# A nanobody against cytochrome c oxidase subunit 6B-like protein new16

The surface in question belongs to cytochrome c oxidase subunit 6B-like protein new16, from Sordariaceae. It combines a helical face, where aromatic and basic side chains mingle, with loops from near both ends of the chain.

Target sequence: MVLGLFEQSEADKRAAEVRAGTVAPTRSERQKCWMARDGYFACLDRNNIIDALKDEKAAAKACKAESAEFEKDCAAQWVTYFKKWRVQDIQKKARLKELEAQGAVRMDVNTDFKARE

The binder is a 122-residue nanobody, with three variable loops (CDR1, CDR2 and CDR3) on a supporting framework.

Starting binder sequence: EVQLVESGGGVVQPGRSLRLSCAASGFRIFLYGMHWVRQAPGKGLEWIGNIAPDEIANYNPSLKSLVTISRDDSTNTLYLQMNSLRAEDTAIYYCARADTGGSINIGSLKYWGKGTLVTVSS

Folding the sequences together gives this model.
């Protein structure tokens, strides 16, 4: 009874510290964050939302529960970081795919670098 | 407030390995993407790689087999492991932090250390 209530209060305090970025998350807390992040990104993919920071209303409407879990389990700085990273990653992959469709050779300079000199 | 201090540089023989450290203060490194960049004498800045908050590292393809980036969140320290060093690896090595999350471009790196000199000489 008292122990259970005390443990919930400490868990809430810990979660707030993790969200605020004032303590380093444990491996388990990081894994929760990664899972929530991936769940939110999968929801954005299903709804064809590329930039959740620019399309906030659409993202909030389509992916409310996933966004809430992502924001609950991750530091606020991480939420912003990964949203921006996703946009850049999608744009990078789309550019590479377009170059390949135009017959561009993959630019792998490592092969030339190590063999010749 | 935000400070990055590289260490571990020096003179090293070709073929040897070297680990550089970057001590961060004024912020927690696990919150940001952290980068290593180098500048050889008379040359421009060359991006080595980064490590993201989720510990995924990305590397310059030309250096990928030679370097490993890691961090220790408890000591707030970023590391660069370099293997099989050659004369062309002689450079000043910098650690840097992006001003905002998500960026992997050198142009977006706002906070830089003063660098540590690595000289690879027989």
């Amino acid at each position: 009874m008292v122990l259970g209530l005390f443990e919930q209060s400490e868990a809430d305090k810990r979660a707030a510290e993790v969200r605020a970025g004032t303590v380093a998350p444990t491996r388990s807390e990081r894994q929760k964050c990664w899972m929530a992040r991936d769940g939110y990104f999968a929801c954005l993919d299903r709804n064809n939302i590329i930039d959740a920071l620019k399309d906030e209303k659409a993202a909030a409407k389509a992916c409310k529960a996933e966004s809430a879990e992502f924001e609950k389990d991750c530091a606020a700085q991480w939420v912003t970081y990964f949203k921006k990273w996703r946009v850049q990653d999608i744009q990078k992959k789309a550019r590479l795919k377009e170059l390949e469709a135009q017959g561009a050779v993959r630019m792998d300079v490592n092969t030339d670098f190590k063999a010749r000199e | 407030e935000v400070q990055l201090v590289e260490s571990g540089g020096g003179v090293v023989q070709p073929g040897r390995s070297l680990r550089l450290s970057c001590a961060a203060s004024g912020f927690r490194i696990f919150l940001y993407g952290m980068h290593w960049v180098r500048q050889a004498p008379g040359k421009g800045l060359e991006w080595i790689g980064n490590i993201a908050p989720d510990e995924i590292a990305n590397y310059n393809p030309s250096l990928k087999s030679l370097v490993t980036i890691s961090r220790d969140d408890s000591t707030n320290t970023l590391y660069l492991q370099m293997n099989s060093l050659r004369a062309e690896d002689t450079a000043i090595y910098y650690c840097a932090r992006a001003d905002t999350g998500g960026s992997i471009n050198i142009g977006s790196l706002k906070y830089w250390g003063k660098g540590t000199l690595v000289t690879v000489s027989s």

All structures and binding outcomes here come from computation, not measurement. Residues are numbered sequentially along each chain, without an antibody scheme. Each trial alters the best design so far, called the incumbent. At first this is the starting nanobody, which the calculation cannot place reliably on the target.

## The binder's three loops

Trial 1 makes the substitution G107S in CDR3, and the calculation is indifferent to it. Serine adds a hydroxyl and restricts the backbone more than glycine, but neither version has a dependable position on the target. The starting design stays.

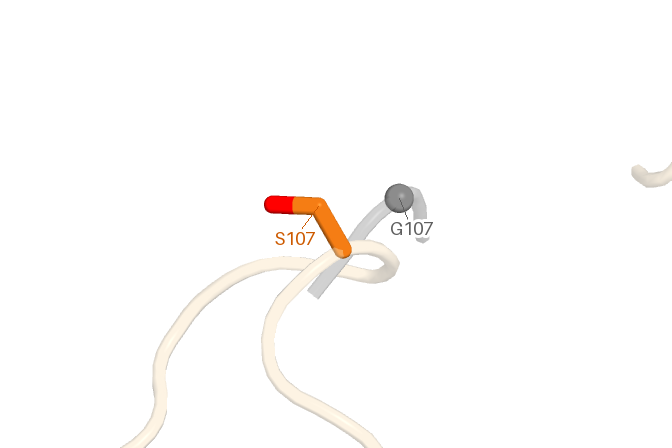
G107S is shown with no target residue near enough to draw, in the close-up colours of gray for the old side chain, orange for the new and blue for the target. In every panel, a dashed line is a polar contact in that particular model; the discussion ignores those that don't recur across predictions.

Trial 2, G33M in CDR1, underperforms in silico. A long side chain needs room that glycine does not, so crowding is conceivable, but there is no trustworthy complex in which to check.

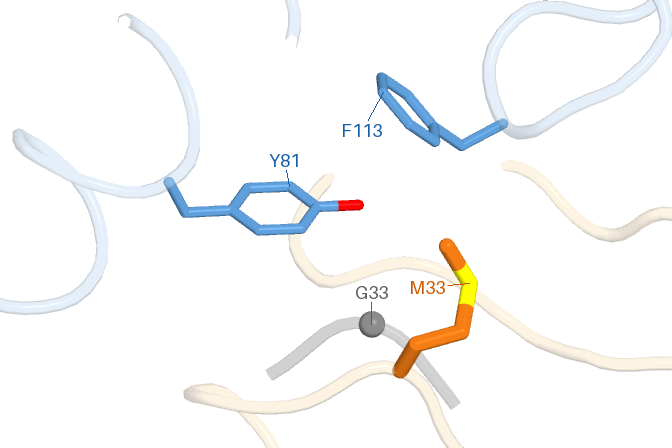
Binder substitution G33M appears with target Y81 and F113.

In trial 3, D54W in CDR2 leaves the result about level and is not kept. Exchanging a small acid for a large aromatic ring offers more surface to bury, yet the binder's placement remains unresolved.

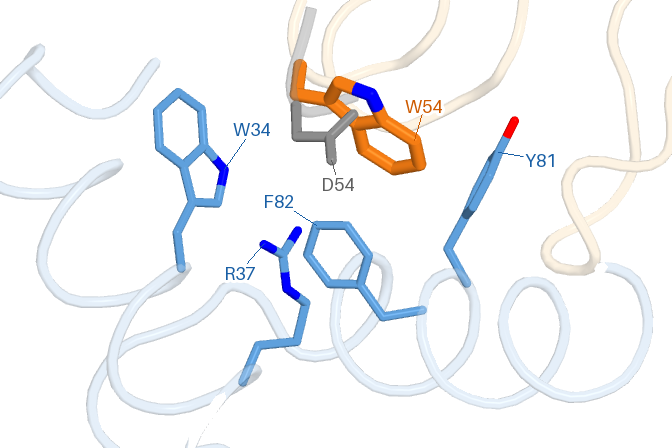
Binder substitution D54W is drawn with target W34, R37, Y81 and F82.

Trial 4 combines F30E, D54A and G102A, one in each loop, and is disfavored by the calculation. CDR1 trades a ring for a charge, CDR2 loses a carboxylate, and CDR3 gains a methyl group. No reliable contacts show which change matters.

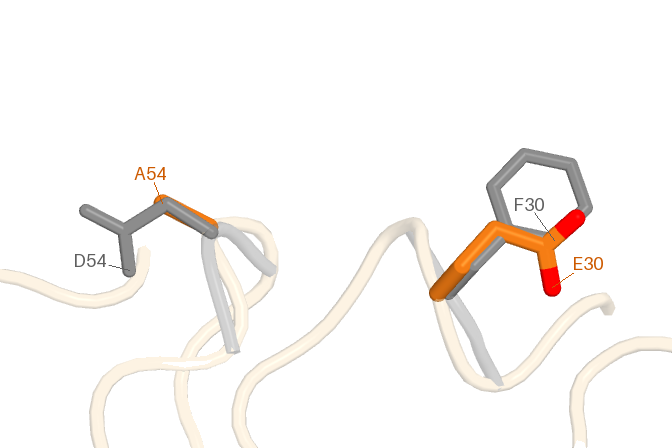
F30E and D54A are shown with the old binder overlaid on the new pose and no target residue in range.

With R28P, D54R and I104T, again spanning the loops, trial 5 underperforms in silico. Proline constrains CDR1, arginine reverses a charge in CDR2, and threonine makes CDR3 more polar. The binding geometry is still too uncertain to explain the result.

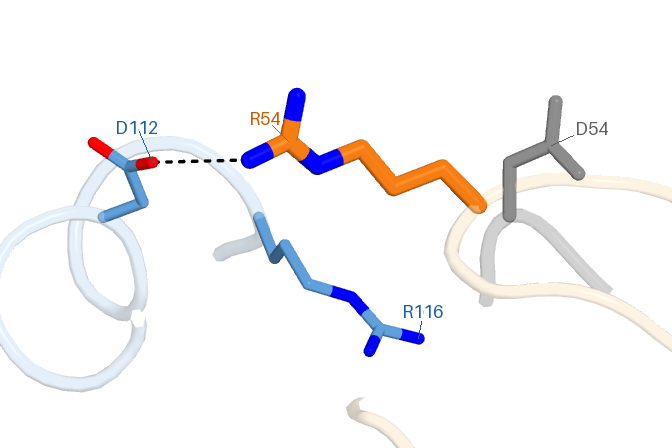
Binder substitution D54R appears with target D112 and R116, the old binder superimposed on the new pose.

Trial 6 pairs F30Y in CDR1 with S103R and I104R in CDR3, and the calculation disfavors the set. Adjacent arginines might sit poorly against a surface bearing basic residues, though without a settled orientation this is conjecture.

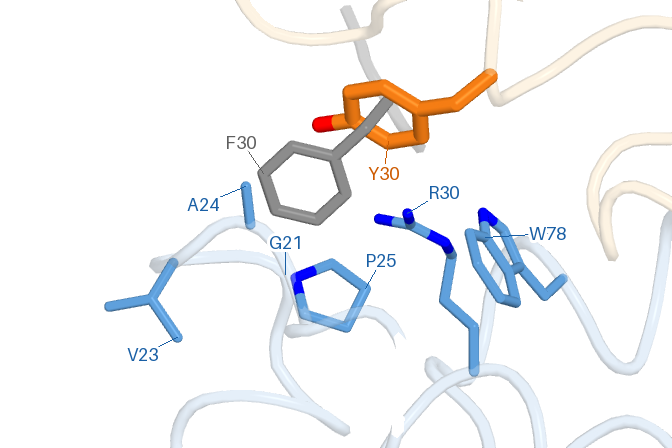
Binder substitution F30Y is shown among target G21, V23, A24, P25, R30 and W78.

Trial 7, R28L in CDR1 with P53R in CDR2, underperforms in silico. In effect, a positive charge moves between loops and a rigid proline disappears. No credible binding mode emerges to account for the decline.

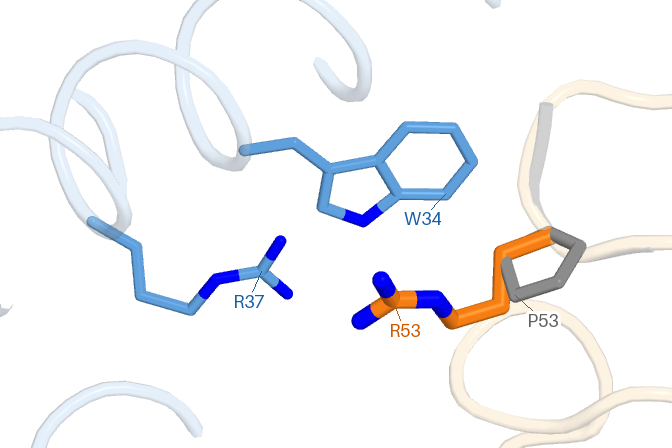
Binder substitution P53R is drawn with target W34 and R37, the old binder overlaid on the new pose.

In trial 8, F30Y in CDR1 and T100V in CDR3 are together disfavored by the calculation. The former adds a hydroxyl, while the latter replaces one with a methyl group. Placement remains uncertain, and the starting design is still the incumbent.

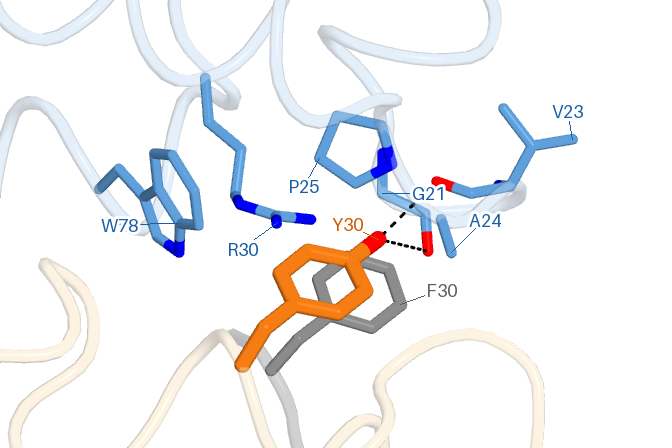
Binder substitution F30Y appears beside target G21, V23, A24, P25, R30 and W78.

## CDR2 and the middle of CDR3

Trial 9 introduces D54E in CDR2 with G102L and N105S in CDR3, and the modelled interface improves. The binder now takes a defined position on the helical face. Its E54 hydrogen-bonds to target Y81 and lies against Y81 and F82. Binder L102 rests on target K84, while binder S105 makes no lasting contact.

Glutamate's extra methylene plausibly provides both reach and a surface to lay against the rings, and leucine suits the hydrocarbon stem of a lysine. The substitutions arrive together, so none can take sole credit. All three are carried forward.

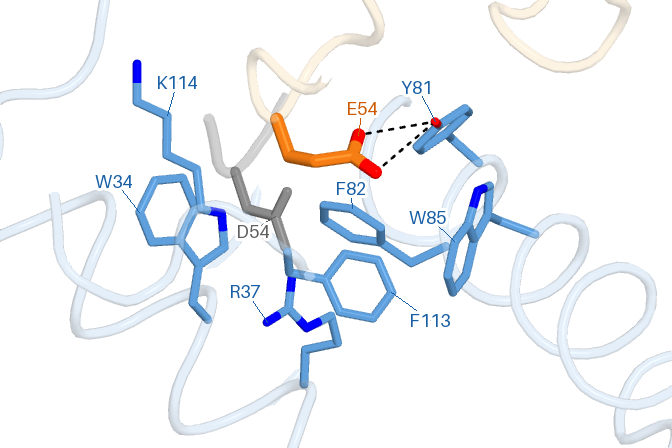
Binder substitution D54E is shown with target W34, R37, Y81, F82, W85, F113 and K114.

Trial 10, T100D in CDR3, outperforms the incumbent in silico by a wide margin and is retained. Binder T100 only grazes target K84, and D100 has no persistent partner on the target, but the binder shifts position. Direct contacts do not explain the gain. Aspartate may alter the loop's shape or complement the basic helical face from a distance.

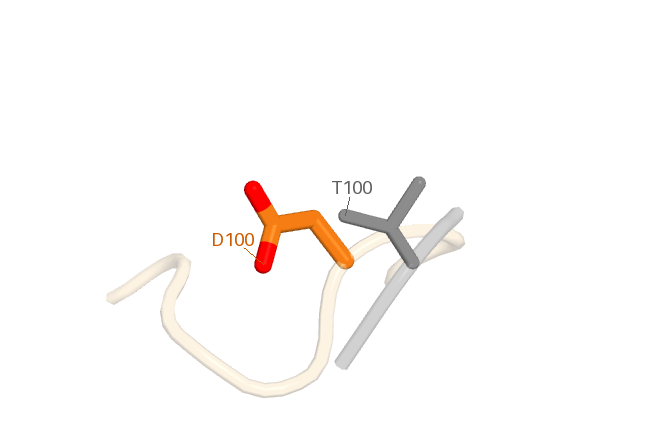
T100D is shown with the old binder superimposed on the new pose and no target residue close enough to include.

With I106N in CDR3, trial 11 sees the modelled interface deteriorate sharply. Neither residue touches the target consistently, yet the binder moves. Its D100 gains a salt bridge to target K84, while its F30 loses target G21 and its E54 loses target F82. Isoleucine may support a loop conformation that polar asparagine cannot. A new salt bridge evidently does not guarantee a better design, and I106 stays.

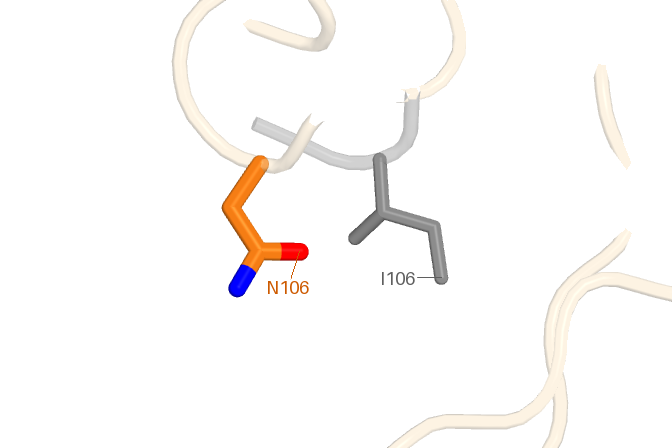
I106N appears without nearby target residues, the old binder overlaid on the new pose.

## The target's N-terminal loop and helical face

Trial 12 places R28L and L31F in CDR1 and is strongly disfavored by the calculation. In the incumbent, binder R28 hydrogen-bonds to the backbone of target T22. Binder L31 nestles against target G21 and Q77, and its backbone hydrogen-bonds to Q77. The variant can no longer be placed reliably. Leucine's side chain cannot donate arginine's hydrogen bond, and phenylalanine may be too bulky at position 31, so either could be responsible.

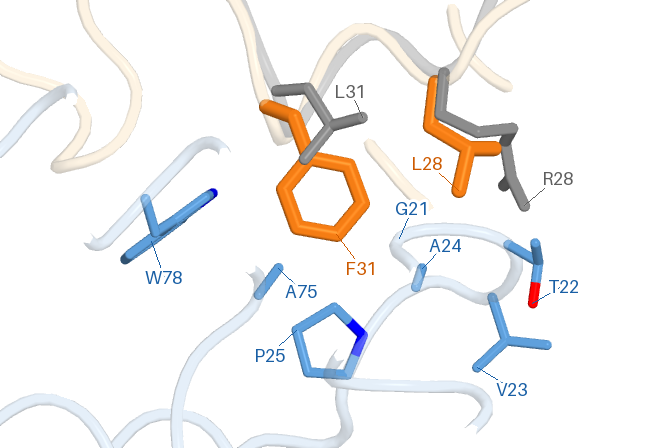
Binder substitutions L31F and R28L are drawn with target G21 through P25, A75 and W78.

Trial 13, E55D in CDR2 with G101M in CDR3, underperforms in silico. Binder E55 forms a salt bridge with target R30, whereas the shorter D55 holds no steady contact. Binder G101 merely brushes target Y81, while M101 lies against target Q77, W78 and Y81 in a shifted complex. The added packing may fail to repay the lost ion pair, or methionine may itself push the binder out of place.

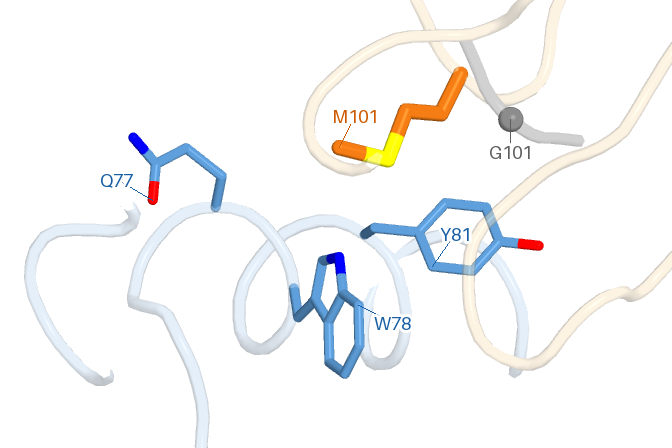
Binder substitution G101M appears with target Q77, W78 and Y81.

In trial 14, E55R in CDR2 and G107L in CDR3 make the modelled interface deteriorate severely. The binder loses its defined orientation. Arginine puts a positive charge where binder E55 pairs with target R30, making repulsion a likely contributor. Binder G107 has no stable target contact to lose, but leucine there could distort CDR3.

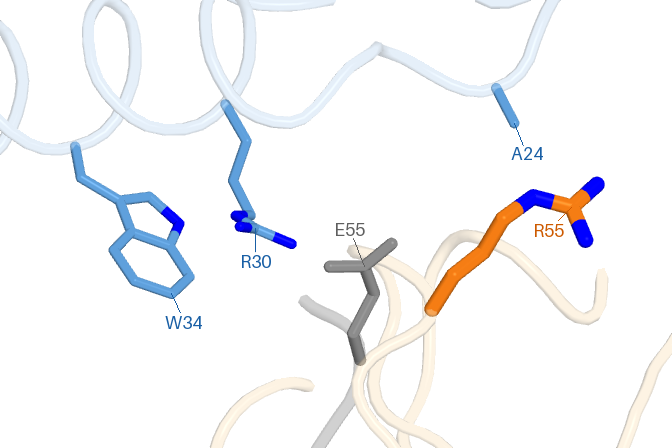
Binder substitution E55R is shown with target A24, R30 and W34.

Trial 15 tests F30Y alone, and the calculation disfavors it. In CDR1, F30 fits among target G21, V23, A24, P25 and W78, with its backbone hydrogen-bonded to W78. Tyrosine preserves most of this and adds a hydrogen bond to the backbone of target V23. However, contact with target G21 disappears, as does the bond from binder R28 to target T22. Accommodating the hydroxyl seems to disturb a largely nonpolar niche that phenylalanine already fills well.

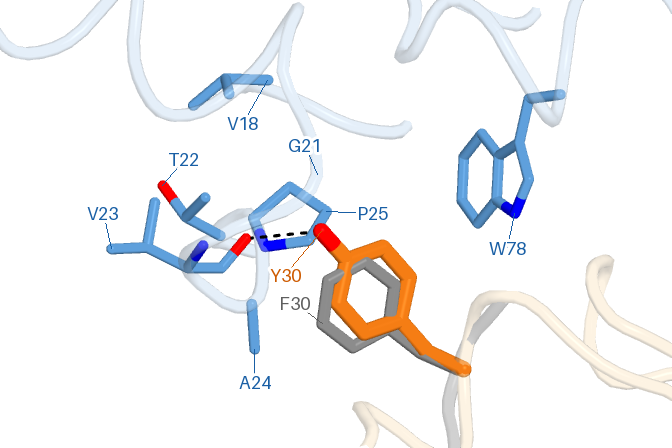
Binder substitution F30Y is drawn with target V18, G21 through P25, and W78.

Trial 16 brings A52F and E54M in CDR2 together with L102I in CDR3, and it greatly underperforms in silico. In the incumbent, binder A52 skims target Y81, binder E54 hydrogen-bonds to that tyrosine and contacts target F82, and binder L102 lies across target Y81, K84 and W85. All three substitutions thus surround the same ring, and no dependable complex survives. Crowding, the lost carboxylate and altered branching are all possible causes. The design from trial 10 remains the incumbent.

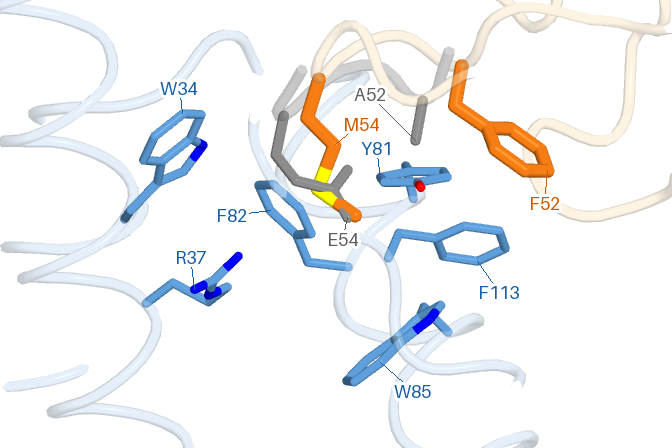
Binder substitutions E54M and A52F appear with target W34, R37, Y81, F82, W85 and F113.

## CDR3 and its neighbours

Trial 17 makes A98D and G107S on the flanks of CDR3, and the pair is favored by the calculation. Neither original residue engages the target steadily, nor does D98. Binder S107, however, hydrogen-bonds to target E117 through both backbone and side chain. Elsewhere, binder H35 comes to rest on target F113, and framework E46 gains packing and a salt bridge with target R116.

Both substitutions are kept. G107S makes no clear difference in trial 1, which suggests that serine helps only once the binder is positioned to meet the target's C-terminal tail. An indirect contribution from A98D cannot be excluded.

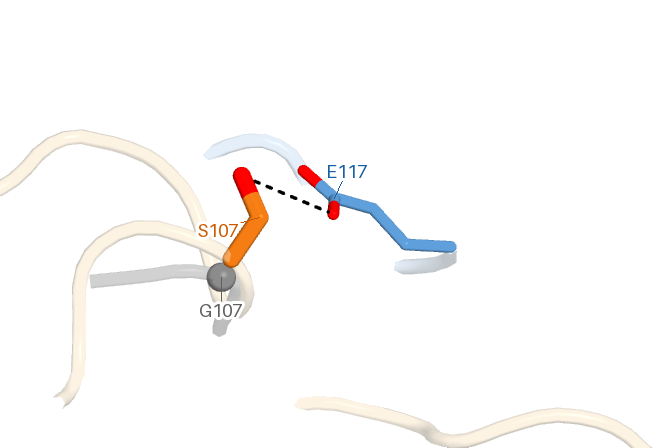
Binder substitution G107S is shown with target E117.

With F30V, A52D and L102Y in trial 18, one in each loop, the modelled interface deteriorates steeply. The incumbent's F30 fills the niche beside target W78, and its A52 lightly touches target Y81. Its L102 contacts target Y81, K84, W85 and Q88, with a backbone hydrogen bond to Q88. The variant has no reliable placement and is discarded. Valine may underfill the niche, aspartate may bury a charge, and tyrosine may crowd the helix, but their effects cannot be separated.

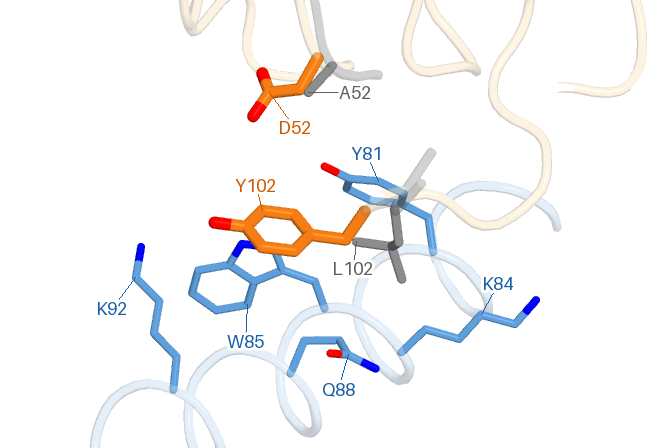
Binder substitutions L102Y and A52D are drawn with target Y81, K84, W85, Q88 and K92.

## The interface as a whole

The best design is that of trial 17, carrying D54E, A98D, T100D, G102L, N105S and G107S. It far outperforms the starting nanobody in silico, and its interface is predicted with confidence.

Final binder sequence: EVQLVESGGGVVQPGRSLRLSCAASGFRIFLYGMHWVRQAPGKGLEWIGNIAPEEIANYNPSLKSLVTISRDDSTNTLYLQMNSLRAEDTAIYYCARDDDGLSISISSLKYWGKGTLVTVSS

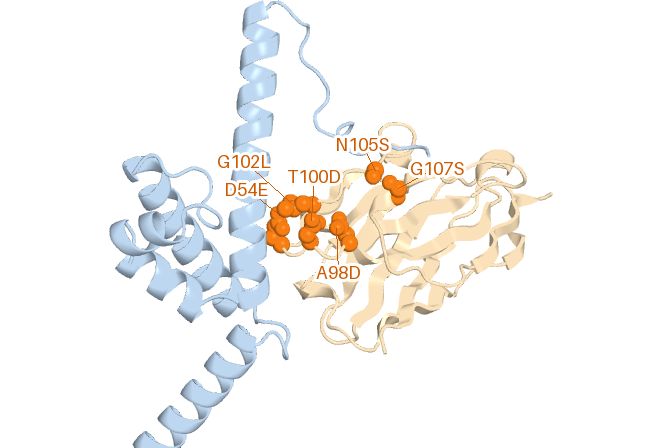
The whole final complex shows the target in pale blue and the binder in pale orange, with side chains that differ from the start as orange spheres.

At the target's N-terminal loop and adjoining helix, the predictions favor phenylalanine at binder position 30, flanked by a hydrogen-bond donor at 28 and leucine at 31. On the helical face they favor glutamate at binder position 54, against target W34, Y81 and F82, and leucine at 102. Binder E55 and framework D73 supply negative charge to target R30, although binder R71 leaves a like charge nearby. Support for positions 28, 31, 54, 55 and 102 rests on contacts and combined substitutions.

The target's C-terminal tail is held partly by backbone pairing: binder I104, W47 and L45 bond to target K114, A115 and E117, respectively. Here the predictions favor a small hydroxyl at binder position 107, an acid at 46, and nonpolar W47 and I106 against target F113. They also strongly prefer aspartate to threonine at binder position 100, despite its lack of a steady partner.

The calculations argue against adding a hydroxyl to binder F30 or replacing I106 with polar asparagine. Less directly, they discourage shortening or reversing the acid at 55, adding bulk or charge at 52, and reshaping the leucine at 102. Overall, they favor a binder that keeps its fit around target W78, Y81 and R30 while also engaging the tail.